# Substitutions in a nanobody against a PepSY domain-containing protein

The target is a PepSY domain-containing protein from Planctomycetota.

Target sequence: MAAQKQEEKHPDHDKPVHPQMNGIVGEQVMHQLGQPSGLLRVQVRKLWEDRYRVNIFVGVDAACATVAHSYFLVVDGEGKIVASTPKITRKY

Starting nanobody, numbered sequentially rather than by an antibody scheme: QVQLQESGGGLVQPGGSLRLSCAASGSISSINNLGWYRQPPGKQREWVATILREGSIYYADSVKGRFAISRDNAKNTVYLQMNDLKPEDTAVYYCNADSPSGESWGQGTQVTVSS

The two are predicted to dock like this:
Amino acid sequence: MAAQKQEEKHPDHDKPVHPQMNGIVGEQVMHQLGQPSGLLRVQVRKLWEDRYRVNIFVGVDAACATVAHSYFLVVDGEGKIVASTPKITRKY
Amino acid sequence: QVQLQESGGGLVQPGGSLRLSCAASGSISSINNLGWYRQPPGKQREWVATILREGSIYYADSVKGRFAISRDNAKNTVYLQMNDLKPEDTAVYYCNADSPSGESWGQGTQVTVSS
């Protein structure tokens, strides 16, 4: 193994970034959940294949942000949520 | 960010077993997704197994029934028990952790299944 950090020489573990799909997935989560008070950020992470994690950050500002909701998602090829863990229910 | 280090790889005959370990530099109890990926020779990295913080476990079809992912939060370690190994399981195996603050990868451990 080379002495260089593998993370800098590790392009094969990079996951593709799909900005349009992330937006589609995040908007569906928010549509189903509702918008909490103090919403700061909807973070969408592609994990593997058609699997995603969405984290909903809330707080008065970024220094006080907490994750109010976190969902593991299965989506179809068009970005429709077909399963979530936990189930997304309207809370707002 | 948690740092991850894999171990337990090696050379094994078809039908054999290996147990991979992934030691984390800090607590894994709050990490949302913990998983294993592998990169076979000349191929792209592919997903193998994931265990969620909530306890749900998922496997790639190619390993279902043969591999078992688990974790020990007290030891901050993730495991992959690999049974009935086949030549097509030959790959570098990587541990992965995903949390709101970021994603971490280990450096990988080589598994070679050969007669």

Every structure and binding outcome here comes from computation, not from experiment.

## N33D/N96W

In the binder's CDR1, Asn33 rests against target Leu47 and hydrogen-bonds to target Arg53, while Asn96 in CDR3 has no steady contact. When N33D/N96W is introduced, the predicted complex is tighter.

Asp33 turns the hydrogen bond into a salt bridge, and Trp96 reaches target Leu47. The pose shifts, costing contacts at binder Asn32 and Pro100. Charge pairing, added hydrophobic burial or both may explain the gain. Both substitutions are kept.

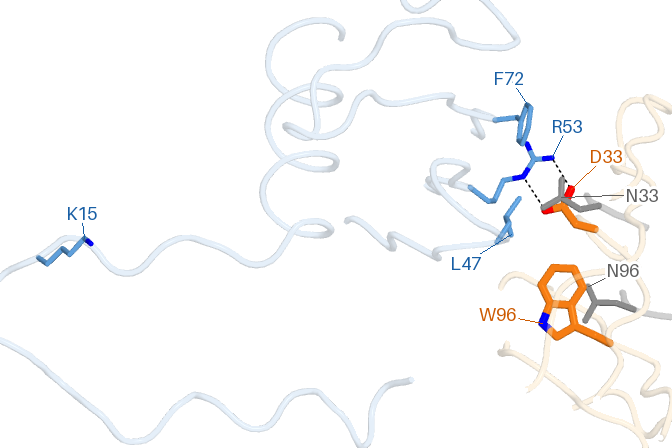
N33D/N96W near target Leu47 and Arg53, with old side chains gray, new ones orange and target residues blue. These views use one predicted model apiece and draw its polar contacts as dashes; the discussion ignores those that don't recur across predictions.

## L52I/R53K

In CDR2, Leu52 lies against target Phe72, and the binder's Arg53 touches the target's Arg53. The modelled interface for L52I/R53K is likely better than that of the best design so far.

Ile52 and Lys53 keep the same partners, while binder Asn32 regains target Arg53 and binder Glu54 meets target Thr85. The loop may sit more comfortably, though neither substitution can be credited alone. Both carry forward.

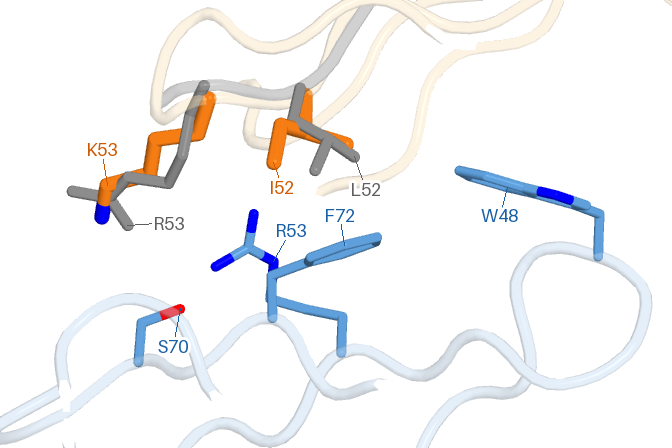
L52I/R53K near target Arg53 and Phe72, with the old binder laid onto the new pose.

## I52L/G102N

Binder Ile52 contacts target Phe72, and Gly102 in CDR3 grazes target Arg45. If I52L/G102N is made, binding is expected to be poorer.

Leu52 still meets the ring and Asn102 remains marginal, so the contacts do not explain the loss. Together with the previous variant, this suggests a preference for isoleucine at 52. Neither change is kept.

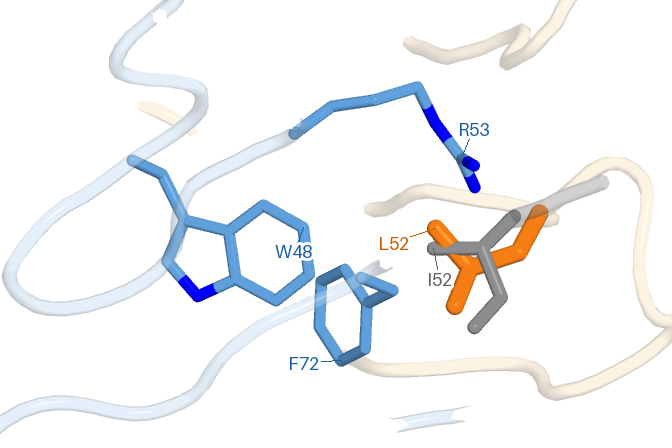
I52L beside target Trp48, Arg53 and Phe72.

## N32S/D33S

Both CDR1 residues engage target Arg53, Asn32 by packing and Asp33 by a salt bridge. Taken alone, the N32S/D33S variant may well bind as tightly as the best design so far, according to the prediction.

Ser33 loses the bridge, but Ser32 adds a hydrogen bond to the same arginine, which may compensate. The variant is set aside.

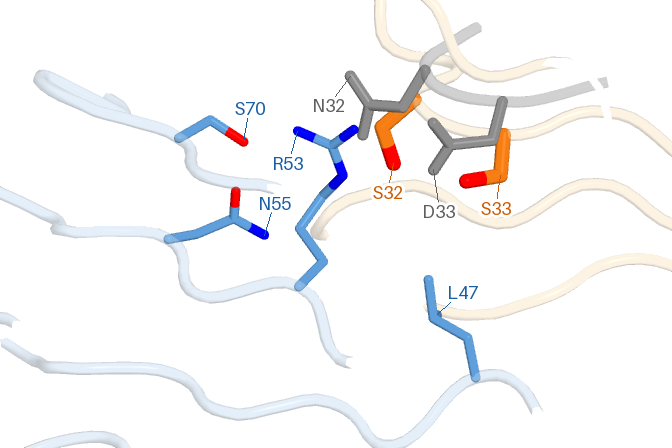
N32S/D33S with target Leu47, Arg53, Asn55 and Ser70.

## T50F/D98K

Thr50 in CDR2 sits against target Trp48. Asp98 in CDR3 forms a salt bridge with target Arg45 and touches target Leu47. Predicted binding with T50F/D98K worsens sharply.

Phe50 still contacts the tryptophan. Lys98 hydrogen-bonds to the backbone of target Lys46, but lies along target Arg45 with the bridge gone. Charge reversal is a plausible cause, although the bulk of Phe50 may contribute. Both are dropped.

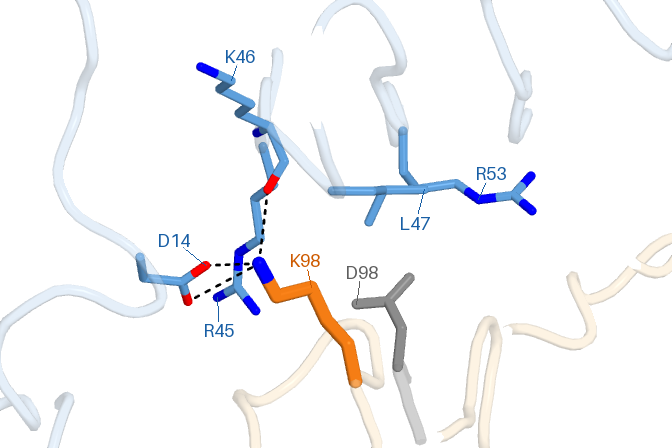
D98K among target Arg45, Lys46 and Leu47.

## K53Y/G102D

Binder Lys53 leans on target Arg53, and binder Gly102 is just within reach of target Arg45. When K53Y/G102D is introduced, the modelled complex is about as tight as before.

Tyr53 makes little contact, and Asp102 gains a backbone hydrogen bond with target Arg45 but no salt bridge. These positions seem peripheral, or their effects cancel. The design stays unchanged.

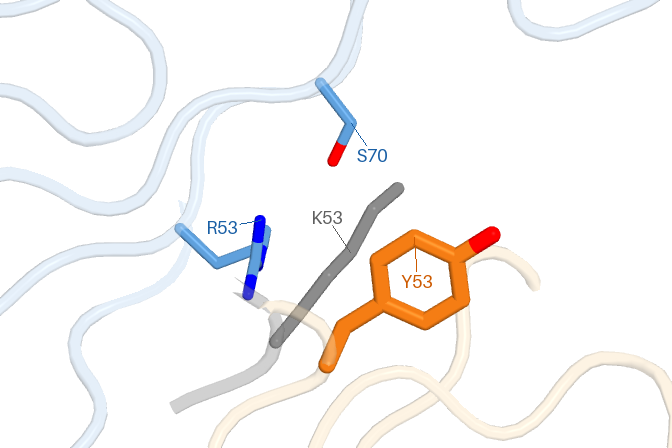
K53Y near target Arg53 and Ser70.

## I52Y/G102Y

Tyrosines replace binder Ile52, which touches target Phe72, and binder Gly102, at the fringe of target Arg45. The computed interface for I52Y/G102Y is likely far worse than that of the best design so far.

No reliable pose emerges, so new contacts cannot be assigned. A large ring at 52 may not fit beside target Phe72, but Tyr102 could also be responsible. Neither is retained.

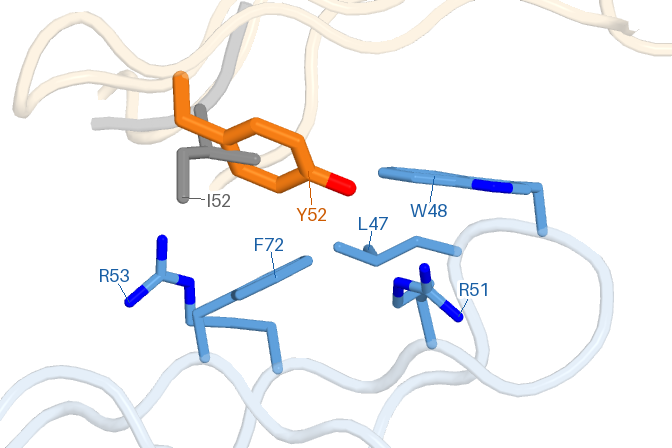
I52Y laid onto the earlier design's pose, near target Trp48, Arg53 and Phe72.

## D98R/S99D

Two CDR3 neighbours hold target Arg45, Asp98 through its salt bridge and Ser99 through a backbone hydrogen bond. If D98R/S99D is made, predicted binding is likely to be poorer.

Arg98 brings a positive charge close to that arginine, Asp99 finds no steady partner, and the pose shifts. Repulsion probably contributes, and an acid one position along does not appear to replace Asp98. The variant is discarded.

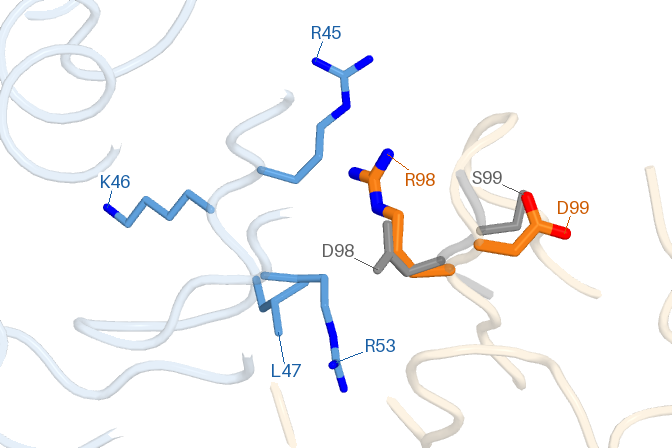
D98R/S99D with target Arg45, Lys46, Leu47 and Arg53.

## D98H/P100S

Binder Asp98 pairs with target Arg45. Pro100, also in CDR3, covers target Phe57 and Val67 and has a backbone hydrogen bond with target Gln43. The D98H/P100S variant is predicted to bind less tightly than the best design so far.

His98 touches target Arg45, Leu47 and Arg53 without a salt bridge, and Ser100 loses target Val67. Binder Glu103 now pairs with target Arg45, apparently without making up for these losses. Neither substitution advances.

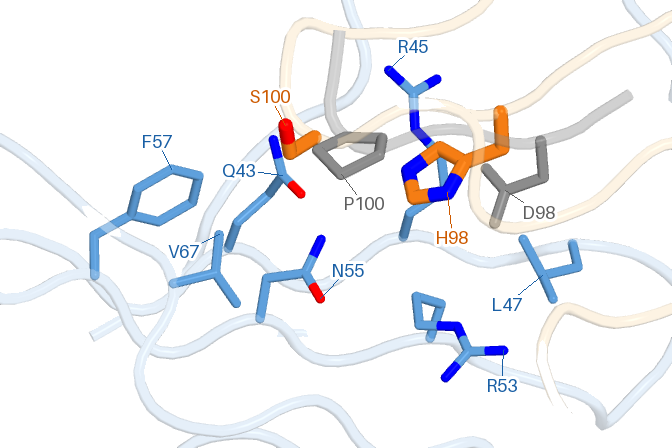
D98H/P100S near target Gln43, Arg45, Phe57 and Val67.

## N32P/G102R

Binder Asn32 rests on target Arg53, while binder Gly102 skims target Arg45. Computed binding with N32P/G102R holds about level.

Pro32 keeps the packing and adds a backbone hydrogen bond with target Arg53, while Arg102 hardly engages. In the shifted pose, binder Pro100 trades target Phe57 for a backbone bond with target Arg45. Gains and losses may balance, and the variant is not adopted.

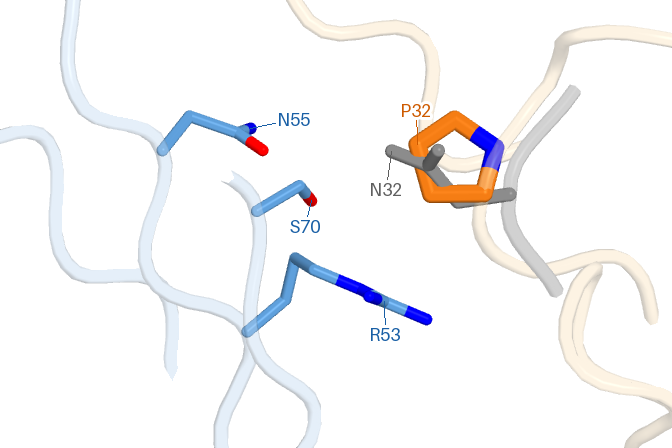
N32P beside target Arg53, Asn55 and Ser70.

## D33G/D98N

Binder Asp33 and Asp98 form salt bridges with target Arg53 and Arg45, respectively. When D33G/D98N is introduced, the predicted complex is much weaker.

The pose is too uncertain to read contacts from. Asparagine resembles aspartate in size, so lost charge is a reasonable suspect, though glycine may also loosen CDR1. Losing Asp33 is tolerated in N32S/D33S, where Asp98 remains. Both aspartates stay.

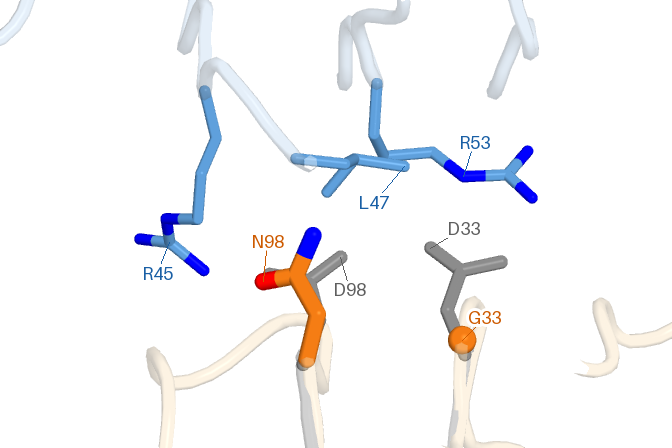
D33G/D98N laid onto the earlier design's pose, with target Arg45, Leu47 and Arg53.

## Y58F/G102N

Tyr58 in CDR2 lies against target Trp48 and Phe72, and binder Gly102 brushes target Arg45. The predicted interface for Y58F/G102N is likely on a par with that of the best design so far.

Phe58 keeps both partners, suggesting that the hydroxyl is dispensable, and Asn102 makes a backbone hydrogen bond with target Arg45. Tolerance of G102N here points to Leu52 as the likelier liability in I52L/G102N. Neither change is taken up.

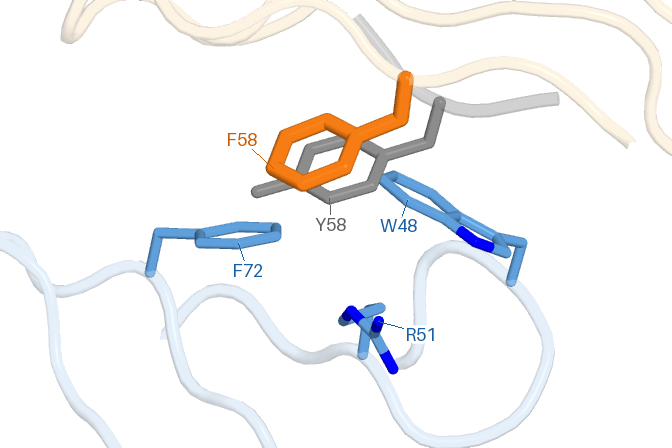
Y58F next to target Trp48, Arg51 and Phe72.

## D33Y/S99E

Binder Asp33 pairs with target Arg53, and binder Ser99 has a backbone hydrogen bond with target Arg45. If D33Y/S99E is made, poorer binding is expected.

The pose shifts, with Tyr33 on target Trp48 and Phe72 and Glu99 scarcely engaged. Binder Ile52 loses target Phe72, and target Arg53 loses its bridges to binder positions 33 and 54 while gaining one to Asp98. The new contacts seem to displace better ones. The variant is dropped.

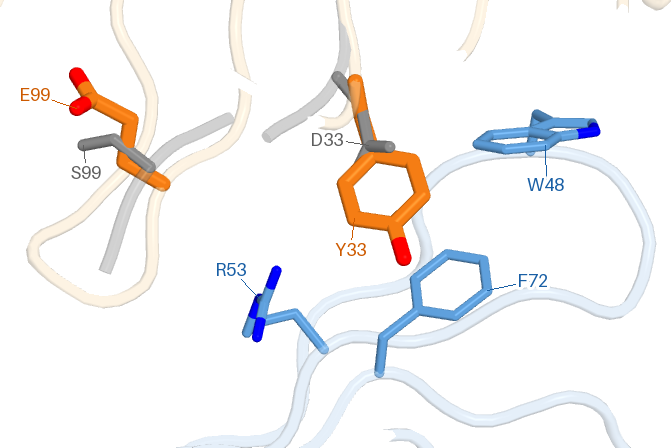
D33Y/S99E near target Trp48, Arg53 and Phe72, with the old binder laid onto the new pose.

## I52M/P100R

Binder Ile52 meets target Phe72, and binder Pro100 engages target Gln43, Phe57 and Val67. In the prediction, the I52M/P100R variant may well bind far less tightly than the best design so far.

Met52 keeps its partner, but Arg100 retains only target Val67, and binder Glu54 loses target Arg53 and Thr85. A long, charged side chain probably suits the hydrophobic patch less than proline does, though methionine may also disturb CDR2. Neither is kept.

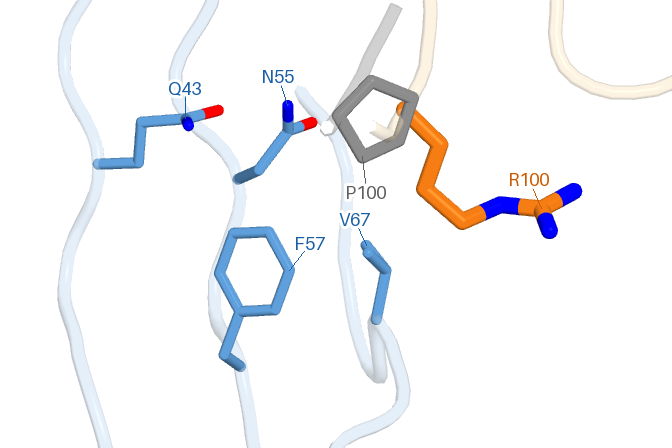
P100R with target Gln43, Asn55, Phe57 and Val67.

## I52T/W96M

Binder Ile52 and Trp96 make hydrophobic contacts with target Phe72 and Leu47, respectively. Modelled binding with I52T/W96M worsens.

The smaller, more polar Thr52 still reaches the ring, but Met96 has no steady contact, and binder Asn32 leaves target Arg53. Reduced hydrophobic burial at either site could explain the decline. Ile52 and Trp96 remain.

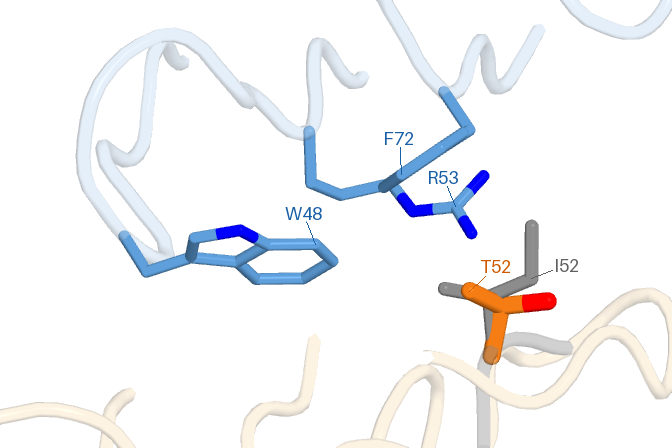
I52T beside target Trp48, Arg53 and Phe72.

## N32Q/Y58L

Binder Asn32 touches target Arg53, and binder Tyr58 spans target Trp48 and Phe72. When N32Q/Y58L is introduced, the computed complex is tighter.

Gln32, one methylene longer, keeps the arginine contact and hydrogen-bonds to target Asn55 and Ser70. Leu58 retains both aromatic partners. Elsewhere, framework Arg45 gains target Pro11, and binder Ser99 loses its backbone bond. The new hydrogen bonds are a plausible source of the gain, but Leu58 may also fit better. Both are kept.

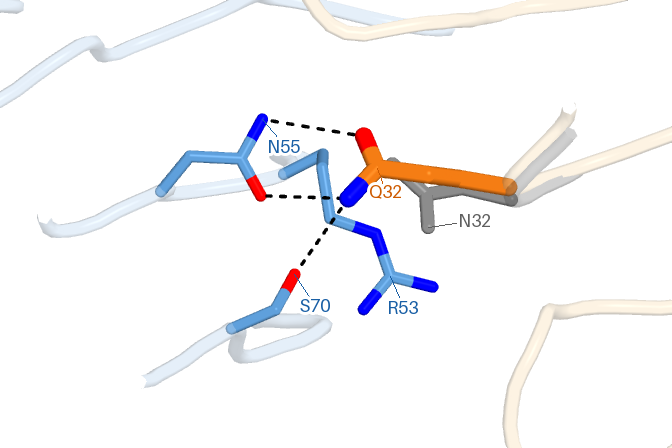
N32Q with target Arg53, Asn55 and Ser70.

## The resulting design

The best design overall carries N32Q/N33D/L52I/R53K/Y58L/N96W. It is predicted to bind far better than the starting nanobody, and its interface is modelled with confidence.

Final sequence: QVQLQESGGGLVQPGGSLRLSCAASGSISSIQDLGWYRQPPGKQREWVATIIKEGSILYADSVKGRFAISRDNAKNTVYLQMNDLKPEDTAVYYCWADSPSGESWGQGTQVTVSS

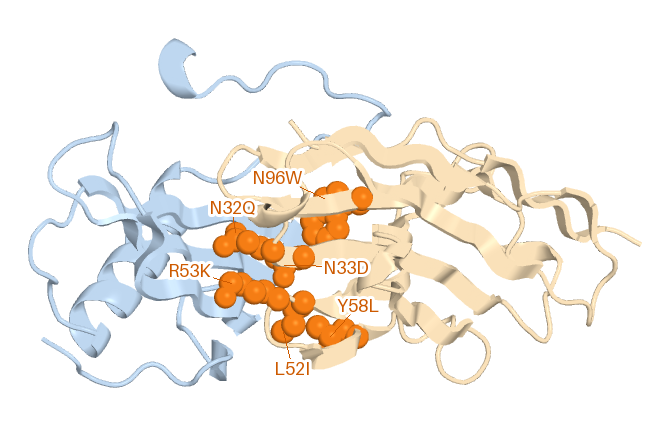
The whole final complex, with the target pale blue, the binder pale orange and side chains that differ from the start as orange spheres.

## What this target wants from a binder

The predictions favor acids facing two arginines on the target's strands: binder Asp98 for target Arg45, and binder Asp33 and Glu54 for target Arg53. Every variant that replaces Asp98 fares worse, although each carries a second substitution. Position 33 is more forgiving, accepting serine alongside Ser32. At binder position 32, glutamine has the length to reach target Asn55 and Ser70.

They also favor hydrophobic side chains of suitable shape: binder Ile52 on target Phe72, binder Trp96 on target Leu47 and binder Pro100 on target Phe57. Binder position 58 covers target Trp48 and Phe72 without needing a ring. Binder Thr50 and the framework residues Tyr37 and Trp47 also surround target Trp48, though the framework is never varied.

The predictions argue against positive charge at binder positions 98 and 100, removing both aspartates together, and aromatic rings at 33, 50 or 52, all inferred from paired substitutions. Binder positions 53 and 102 accept several side chains and appear to carry little of the interface.